The target was a 4'-phosphopantetheinyl transferase superfamily protein from Streptomycetaceae, or possibly one domain of it. The binding site included a largely nonpolar helical surface around Phe and Trp side chains, with arginine-rich loops and strands nearby.

Target sequence: MGGGRPVPALLAAPGSITTRTAPVPAAARPAADAGWAPVAPAAVAERTPAGVQEAVVDCLVTHHPRLPRDRMGHRLNDAGRWLITEAVADLHGVRLSPRELARDEHRRWSVPELGLTASVAHCAAYSTVALVSGQPVGVDLQDHRDRPFAMQWLGALLGRPDGEPATMRDFAECEALIKASHIRKETFAGVRLPDWRPGWRPTNVGYLVRSADLGDGLQLALATDAPARVRWWWQPDPAAQPVRTATPTLEPAA

Starting design, a 94-residue minibinder: MSKKEKAIKFFKEFLSEIAGGKSKELIERVEKALEKDKAFEKVVIKFAIFAEENEGDYKNQKAFLSDLMKKEKLSKESIKLIKEVLELIEKKID

In silico complex, binder last:
């Protein structure tokens, strides 16, 4: 493990955060010389209360060329499964094929032999994988797009006053919550997101939610059912053209 | 083209993509329902706007359309059509 540097000071920490992954848009298996570099827990991890054993969510973010348009979503699902297998290989030393991933009736991914749950999301030129042992996890990415009609709809579902629309951060948090939980879209009405603050925030349905602005209008959200430390990993696509590779802004634990 | 006409055109194109070989028959039934049921027209227009904003997001498209179907006073034939569209969307989620 390399030297520890704070994630909030991402631009000032060369050599302490280096992640790599190969995007796999169509079942292809590019040579994986890309690796994940851990971020030192003391530098970037949320503070853990003394004497408490908390799970660790590993949240990996990669930048890649935009995936080809696929209205059916098959390429993104395949890429997501490959990203999970790469993350497991890098973090746990176990090579899996995508067919060895399990999926429950709520479409949540897991690796039963390792006791891991996983969630994956894609948005724009970014993908993310969240892994945790022994508890559910949901992750979502959303870019800034002008979606006024959808945001009015979501605002109403969340019970916002006077037709106040939701934000893209709210949307990402709701998607992460659905992925982590058994809540379905048709029963999401009446779920309340607490006012945003750094770190985990309880919802009225027994799950915790958090989010961070990754820059360029990109929101990342996580959801789970118990407090957890978050280890952040950033992996630019090393084979791509010169692209913005700035480390995402990450929020510390409250 | 008016905003209404653009939305209806988008919806027909959407149906062509999700219904495949059954799209022609479905579109003809939709066109008849648009003439007969103004609440159905409202649903189609609102859904088209939502789906354009959320292209590729079949889960949210299903949730939104289902919500609209429950809130609008639709004819029995219009409800049947919307349920068929919901089933087609569901097949795309996996």
């Amino acid at each position: 493990m390399g030297g520890g540097r704070p994630v909030p000071a991402l631009l000032a920490a060369p050599g302490s955060i280096t992640t790599r992954t190969a995007p796999v848009p169509a079942a292809a298996r590019p040579a994986a010389d890309a690796g994940w570099a851990p971020v030192a827990p003391a530098a970037v991890a949320e503070r853990t209360p003394a004497g408490v054993q908390e799970a660790v969510v590993d949240c990996l973010v990669t930048h890649h060329p935009r995936l080809p348009r696929d209205r059916m979503g098959h390429r993104l699902n395949d890429a997501g499964r490959w990203l999970i297998t790469e993350a497991v290989a890098d973090l746990h030393g176990v090579r899996l094929s995508p067919r060895e991933l399990a999926r429950d009736e709520h479409r949540r991914w897991s690796v039963p032999e390792l006791g891991l749950t996983a969630s994956v999301a894609h948005c724009a030129a970014y993908s993310t994988v969240a892994l945790v042992s022994g508890q559910p996890v949901g992750v979502d990415l959303q870019d800034h797009r002008d979606r006024p009609f959808a945001m009015q709809w979501l605002g109403a579902l969340l019970g916002r006053p006077d037709g106040e629309p939701a934000t893209m951060r709210d949307f990402a948090e709701c998607e992460a919550l659905i992925k982590a939980s058994h809540i379905r879209k048709e029963t999401f009405a009446g779920v309340r997101l607490p006012d945003w603050r750094p770190g985990w925030r309880p919802t009225n349905v027994g799950y915790l939610v958090r989010s961070a602005d990754l820059g360029d209008g990109l929101q990342l959200a996580l959801a789970t059912d118990a407090p957890a430390r978050v280890r952040w990993w950033w992996q630019p696509d090393p084979a791509a053209q010169p692209v913005r590779t700035a480390t995402p802004t990450l929020e510390p634990a409250a | 083209m008016s905003k209404k006409e653009k939305a209806i055109k988008f919806f027909k194109e959407f149906l062509s993509e999700i219904a495949g070989g059954k799209s022609k028959e479905l579109i003809e039934r939709v066109e008849k329902a648009l003439e007969k049921d103004k609440a159905f027209e409202k649903v189609v227009i609102k859904f088209a706007i939502f789906a354009e904003e959320n292209e590729g997001d079949y889960k949210n498209q299903k949730a939104f359309l289902s919500d609209l179907m429950k809130k609008e006073k639709l004819s029995k034939e219009s409800i049947k059509l919307i349920k068929e569209v919901l089933e087609l969307i569901e097949k795309k989620i996996d």

The target's helices presented Phe149, Ala150, Trp153, Leu154, Phe171, Cys174, Glu175 and Ile178, while a loop carried Arg71, Met72 and His74. All structures and binding outcomes described here were computed, not measured. Each step introduced mutations into the incumbent, the best binder design so far, and was judged against it.

## Step 1: Positions 17 and 49

When Glu17→Arg/Ile49→Val was introduced, the complex with the target was predicted to be weaker. Glu17, in the binder's first helix, had formed a salt bridge with the target's Arg71. Arginine reversed that charge and found no stable partner. In helix 3, the smaller Val49 still lay against the target's Phe149. Either mutation could have been costly, and the starting design remained the incumbent.

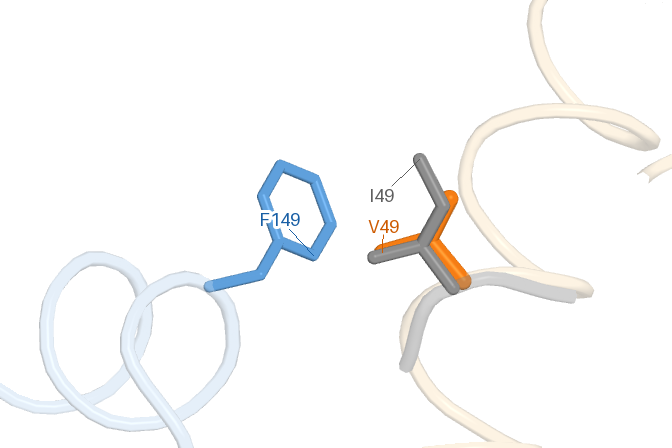
Ile49→Val beside the target's Phe149, with the old side chain in gray, the new one in orange and target residues in blue. Only one of the repeated predictions is pictured each time, with dashes for its possible hydrogen bonds; some don't hold up in repeat predictions, and the text doesn't count them.

## Step 2: Positions 50 and 60

With Phe50→Trp/Asn60→Gln in the binder, predicted affinity fell sharply. Phe50, in helix 3, had rested on the target's Phe149, Ala150 and Trp153. Asn60, in helix 4, had touched the target's Phe171 and hydrogen-bonded to Glu175 and Lys185. Both replacements were larger, so crowding was plausible, but the variant could not be placed reliably on the target and its contacts remained unknown. It was discarded.

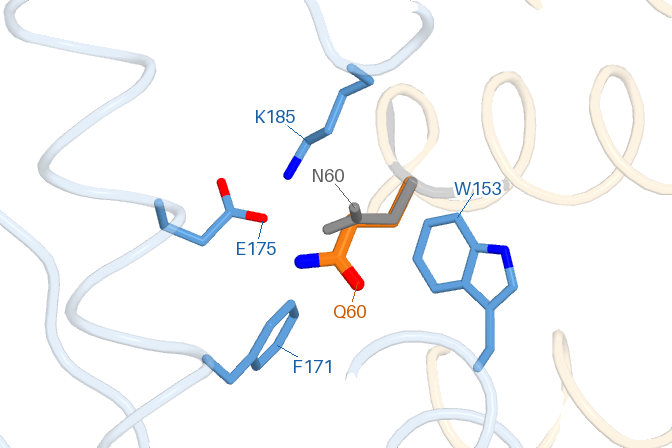
Asn60→Gln, with the variant laid onto the earlier design's pose, near the target's Trp153, Phe171, Glu175 and Lys185.

## Step 3: Position 64

Phe64→Trp gave a much worse binder in the prediction. From helix 4, Phe64 had reached both Phe149 and Trp153 of the target, whereas tryptophan met only Trp153. The larger ring apparently could not sit where it served both aromatic partners, so phenylalanine stayed.

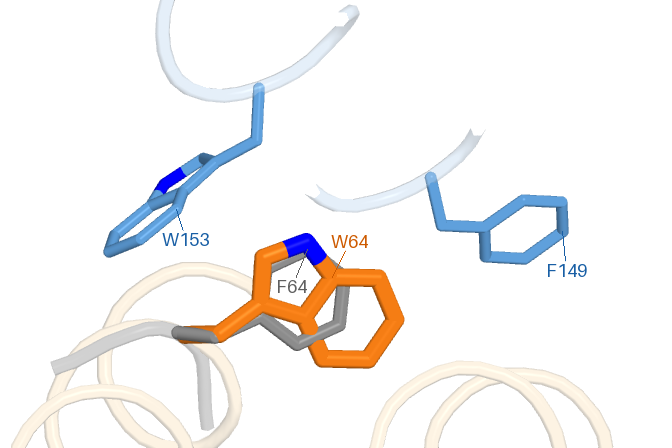
Phe64→Trp with the target's Phe149 and Trp153.

## Step 4: Positions 49 and 64

Introducing Ile49→Ala/Phe64→Val made the modelled complex weaker. Ala49 still touched the target's Phe149, but Val64, like tryptophan before it, kept Trp153 and lost Phe149. Elsewhere, the binder's Glu53 lost a backbone hydrogen bond to the target's Arg145, and some helix 4 packing disappeared. Shrinking both side chains probably left this surface underfilled, and neither mutation was kept.

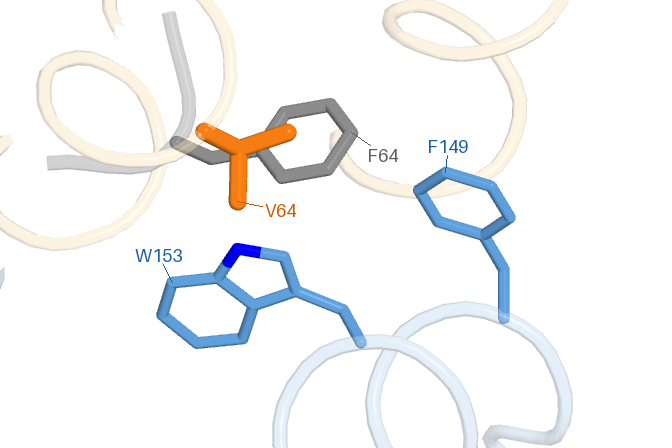
Phe64→Val with the target's Phe149 and Trp153.

## Step 5: Position 58

Putting Tyr58→Lys into the binder raised its predicted affinity. Tyr58, at the start of helix 4, had only grazed the target's Arg71, and lysine made no lasting contact with the target. The contacts therefore did not explain the gain. This variant became the incumbent.

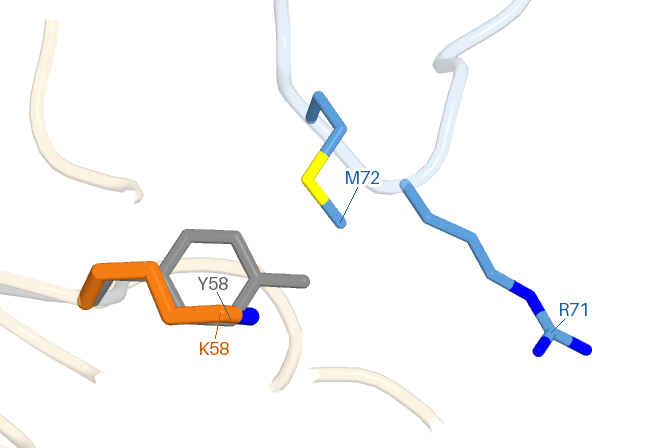
Tyr58→Lys near the target's Arg71 and Met72.

## Step 6: Position 57

Asp57→Gln yielded a far worse predicted binder. In the loop before helix 4, aspartate had just brushed the target's Phe171, and glutamine packed against it. The binder's Asp94 also gained a backbone hydrogen bond to the target's Arg103. However, the binder's Phe50 came away from the target's Phe149, a loss that may have outweighed those gains. Aspartate was retained.

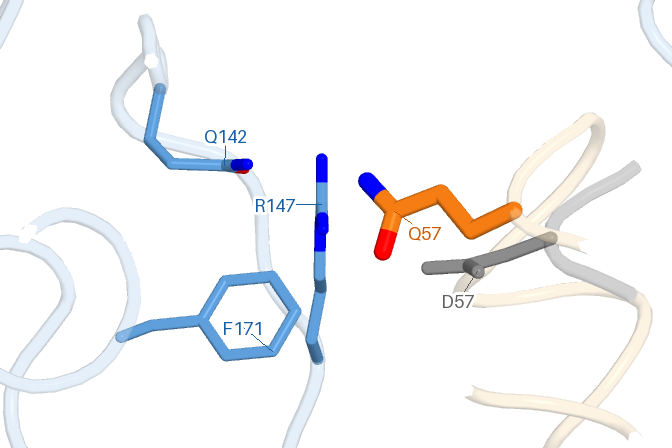
Asp57→Gln among the target's Gln142, Arg147 and Phe171.

## Step 7: Positions 60 and 94

When Asn60→Leu/Asp94→Glu was introduced, the computed complex was weaker. Leu60 traded asparagine's hydrogen bonds to the target's Glu175 and Lys185 for packing on Trp153 and Phe171. At the binder's C-terminus, Glu94 kept contact with the target's Asn77 but moved its salt bridge from Arg103 to Arg81, holding Arg103 through a backbone hydrogen bond. This pair alone could not show which exchange was unfavorable, and the incumbent stood.

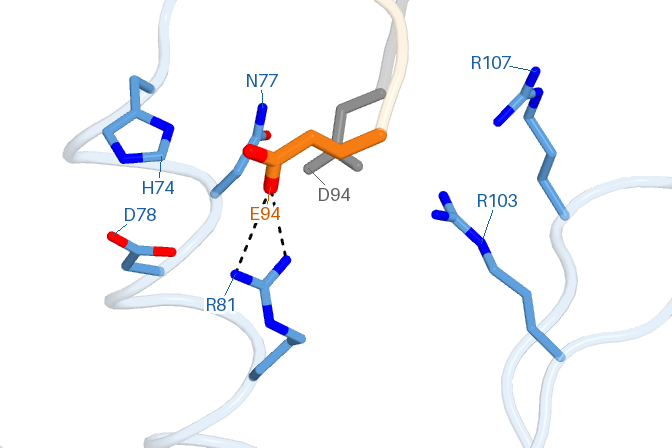
Asp94→Glu near the target's Asn77, Arg81, Arg103 and neighboring residues.

## Step 8: Positions 67 and 68

With Asp67→Phe/Leu68→Met in helix 4, the binder's expected affinity dropped. Asp67 had hydrogen-bonded to the target's Trp153, whose ring NH is a good partner for a carboxylate. Phenylalanine packed on Trp153 and Leu157 but could not replace that bond. Neither residue at position 68 engaged the target steadily, though methionine might have disturbed the binder's own packing. Both mutations were dropped.

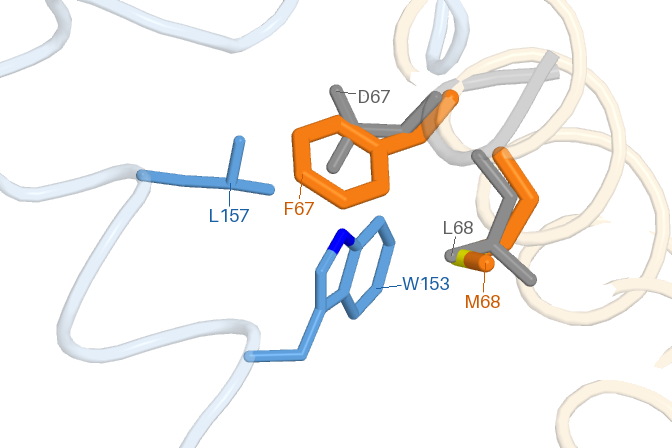
Asp67→Phe/Leu68→Met with the target's Trp153 and Leu157.

## Step 9: Position 94

Asp94→Glu alone brought essentially no change in predicted binding. The longer side chain again paired with the target's Arg81 instead of Arg103, kept Arg103 through a backbone hydrogen bond, and now hydrogen-bonded to Asn77 too. One salt bridge seemed about as good as the other, which pointed to Leu60 as the likelier liability in step 7. The incumbent was unchanged.

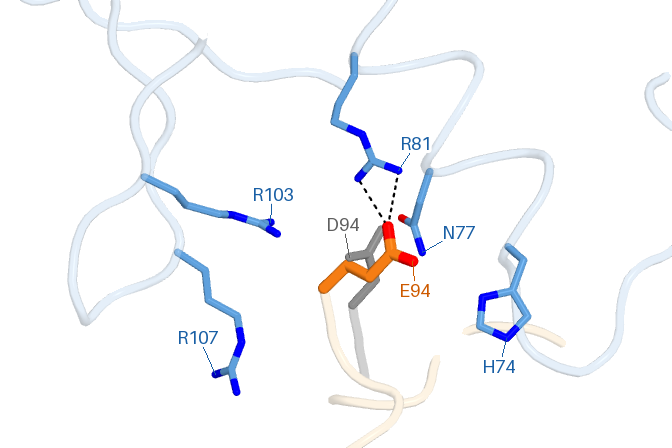
Asp94→Glu with the target's His74, Asn77, Arg81, Arg103 and Arg107.

## Step 10: Position 60

Once Asn60→Met was introduced, the predicted complex was tighter. Methionine gave up the hydrogen bonds to the target's Glu175 and Lys185 but nestled against Trp153, Phe171, Cys174, Glu175 and Ile178. The binder's neighboring Lys59 also settled onto the target's Ile178 and Lys179. Since leucine had not appeared to help, hydrophobicity alone was probably insufficient: methionine's long, flexible chain seemed to reach surfaces that the branched one missed. Met60 was carried forward.

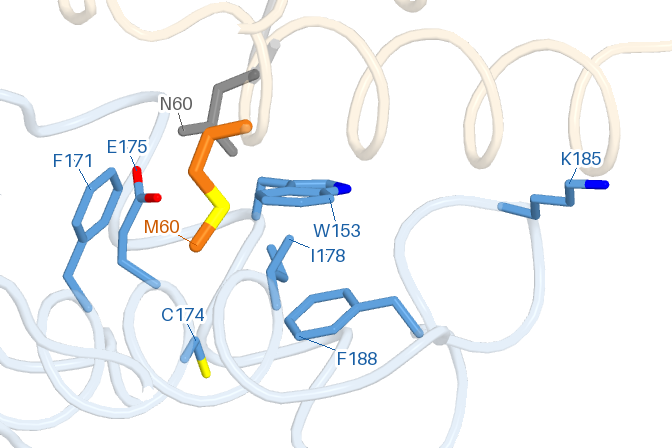
Asn60→Met among target residues including Trp153, Phe171, Cys174, Glu175 and Ile178.

## Step 11: Positions 57 and 59

When Asp57→Gln/Lys59→Asn went into the binder, modelled affinity rose. Asp57 had by now been sitting near the target's Glu175, a pairing of like charges. Neutral Gln57 removed it, hydrogen-bonded to the target's Gln142 and packed on Arg145 and Phe171. Asn59 kept the target's Ile178, let go of Lys179 and hydrogen-bonded to Glu175 and Arg184.

The same Gln57 had been strongly disfavored in step 6, so its effect apparently depended on Asn59, Met60 or both. The pair entered the incumbent together, with the credit unresolved.

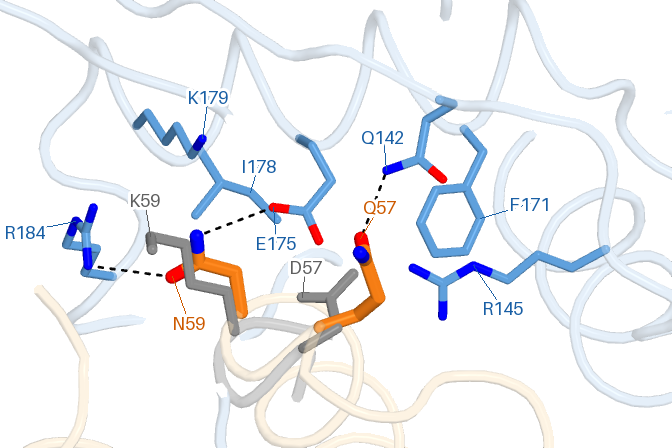
Asp57→Gln/Lys59→Asn with target residues including Gln142, Arg145, Phe171, Glu175 and Arg184.

## Step 12: Positions 14 and 50

Phe14→Leu/Phe50→Tyr made a much poorer binder by prediction. In helix 1, Phe14 had covered the target's Arg71 and Met72, while leucine reached only Met72. Tyr50 kept phenylalanine's partners on the target, Phe149, Ala150 and Trp153, but brought a hydroxyl into a nonpolar patch with no hydrogen bond to the target in return. Either change might have accounted for the fall, and both were rejected.

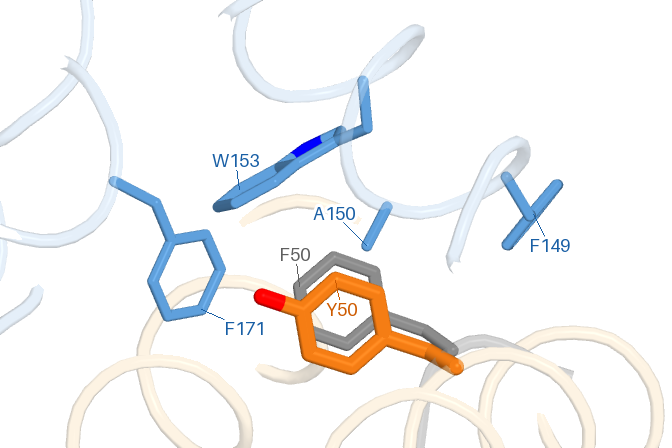
Phe50→Tyr with the target's Phe149, Ala150, Trp153 and Phe171.

## Step 13: Position 66

When Ser66→Tyr was introduced, the computed complex was about as tight as before. Serine, in helix 4, had scarcely reached the target's Thr187. Tyrosine packed on Thr187 and Glu186 and hydrogen-bonded to the latter. Meanwhile, the binder's Asn59 lost its bond to the target's Arg184, and its Lys70 left Thr187. Gains and losses may have cancelled, and serine stayed.

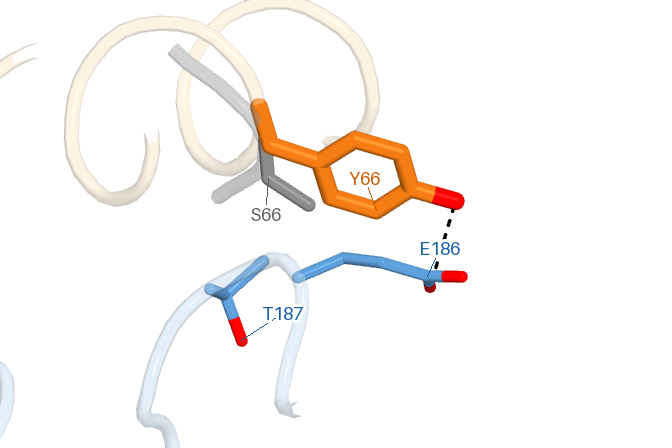
Ser66→Tyr beside the target's Glu186 and Thr187.

## Step 14: Positions 17 and 55

Placing Glu17→Ser/Glu55→Pro in the binder increased its predicted affinity. Ser17 surrendered the salt bridge to the target's Arg71, stayed on Met72 and hydrogen-bonded to His74. In the loop before helix 4, Glu55 had packed on the target's Arg71 and made a backbone hydrogen bond to Arg145, whereas proline made only glancing contacts.

Around them, the binder's Phe10 and the backbone of Gly56 switched from the target's Arg71 to Met72, and the binder's Lys58 met the target's His74. Proline may have stiffened the binder's loop in a shape suited to this arrangement, but neither mutation was tested alone. Both were kept.

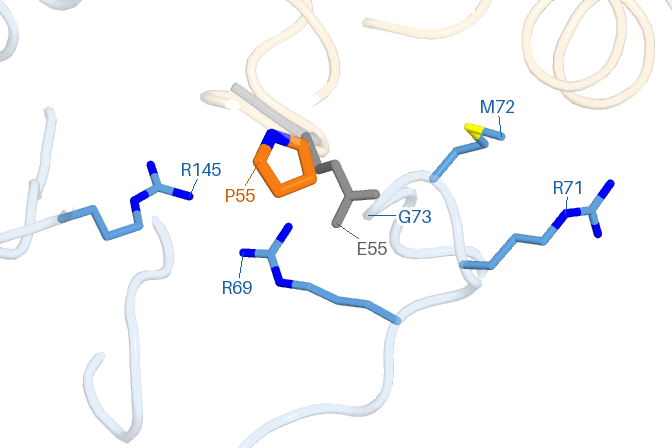
Glu55→Pro near the target's Arg69, Arg71, Met72, Gly73 and Arg145.

## Step 15: Position 60

Met60→Ser produced a far worse predicted binder. In the incumbent, methionine lay against the target's Leu154, Phe171, Cys174 and Glu175. Serine touched Phe171 and Phe188 and hydrogen-bonded to Glu175, but lost Leu154 and Cys174, while the binder's Asn59 lost its own bond to Glu175. The new polar contacts apparently could not compensate for the vacated space, so methionine remained.

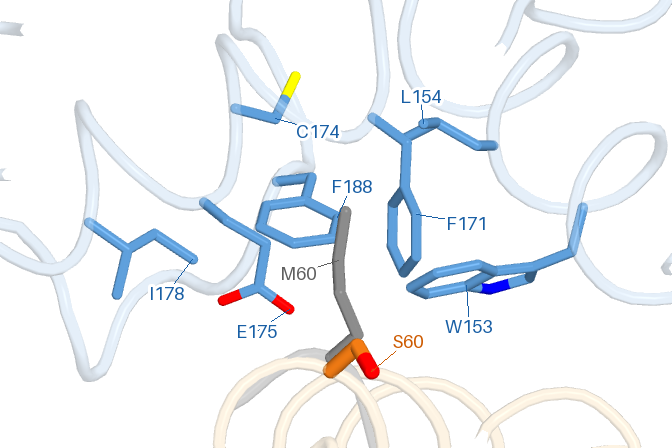
Met60→Ser among target residues including Leu154, Phe171, Cys174, Glu175 and Phe188.

## What the predictions favored

The best design was the incumbent from step 14, carrying Glu17→Ser/Glu55→Pro/Asp57→Gln/Tyr58→Lys/Lys59→Asn/Asn60→Met. It was predicted to bind far better than the starting design, with a confidently modelled interface.

Final sequence: MSKKEKAIKFFKEFLSSIAGGKSKELIERVEKALEKDKAFEKVVIKFAIFAEENPGQKNMQKAFLSDLMKKEKLSKESIKLIKEVLELIEKKID

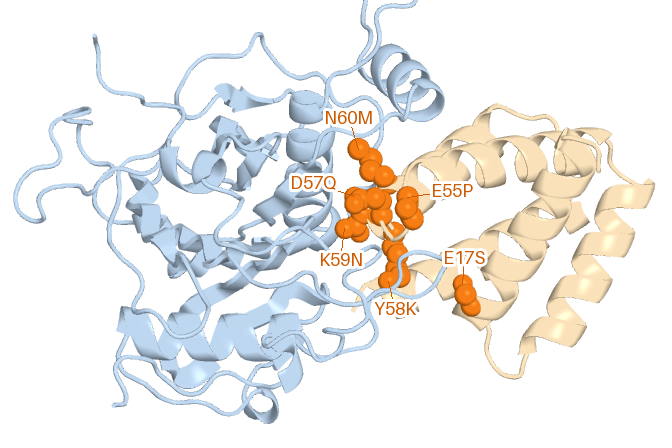
The whole final complex, with the target in pale blue, the binder in pale orange and the side chains that differ from the start as orange spheres.

The predictions favored a fitted nonpolar core: binder Phe50 and Phe64 on the target's Phe149 and Trp153, Ile49 alongside, and a long, flexible Met60 reaching Leu154, Phe171 and Cys174. Polar groups bordered it. The binder's Glu53 bonded to the backbone of the target's Phe149 and Ala150, and its Asp67 to Trp153. Neutral binder amides at 57 and 59, favored together beside Met60, met the target's Gln142 and Glu175. At the target's Met72 and His74, the preferred binder combined Phe10, Phe14, a small Ser17 and Lys58 with a proline at 55.

The predictions argued against tryptophan at binder position 64, a small polar residue at 60, and Gln57 without its altered neighbors. More tentatively, because these came in pairs, they disfavored arginine at 17, replacing Phe14, Phe50 or Asp67, and shrinking 49 and 64. Extra contacts at 66 and 94 brought no predicted benefit.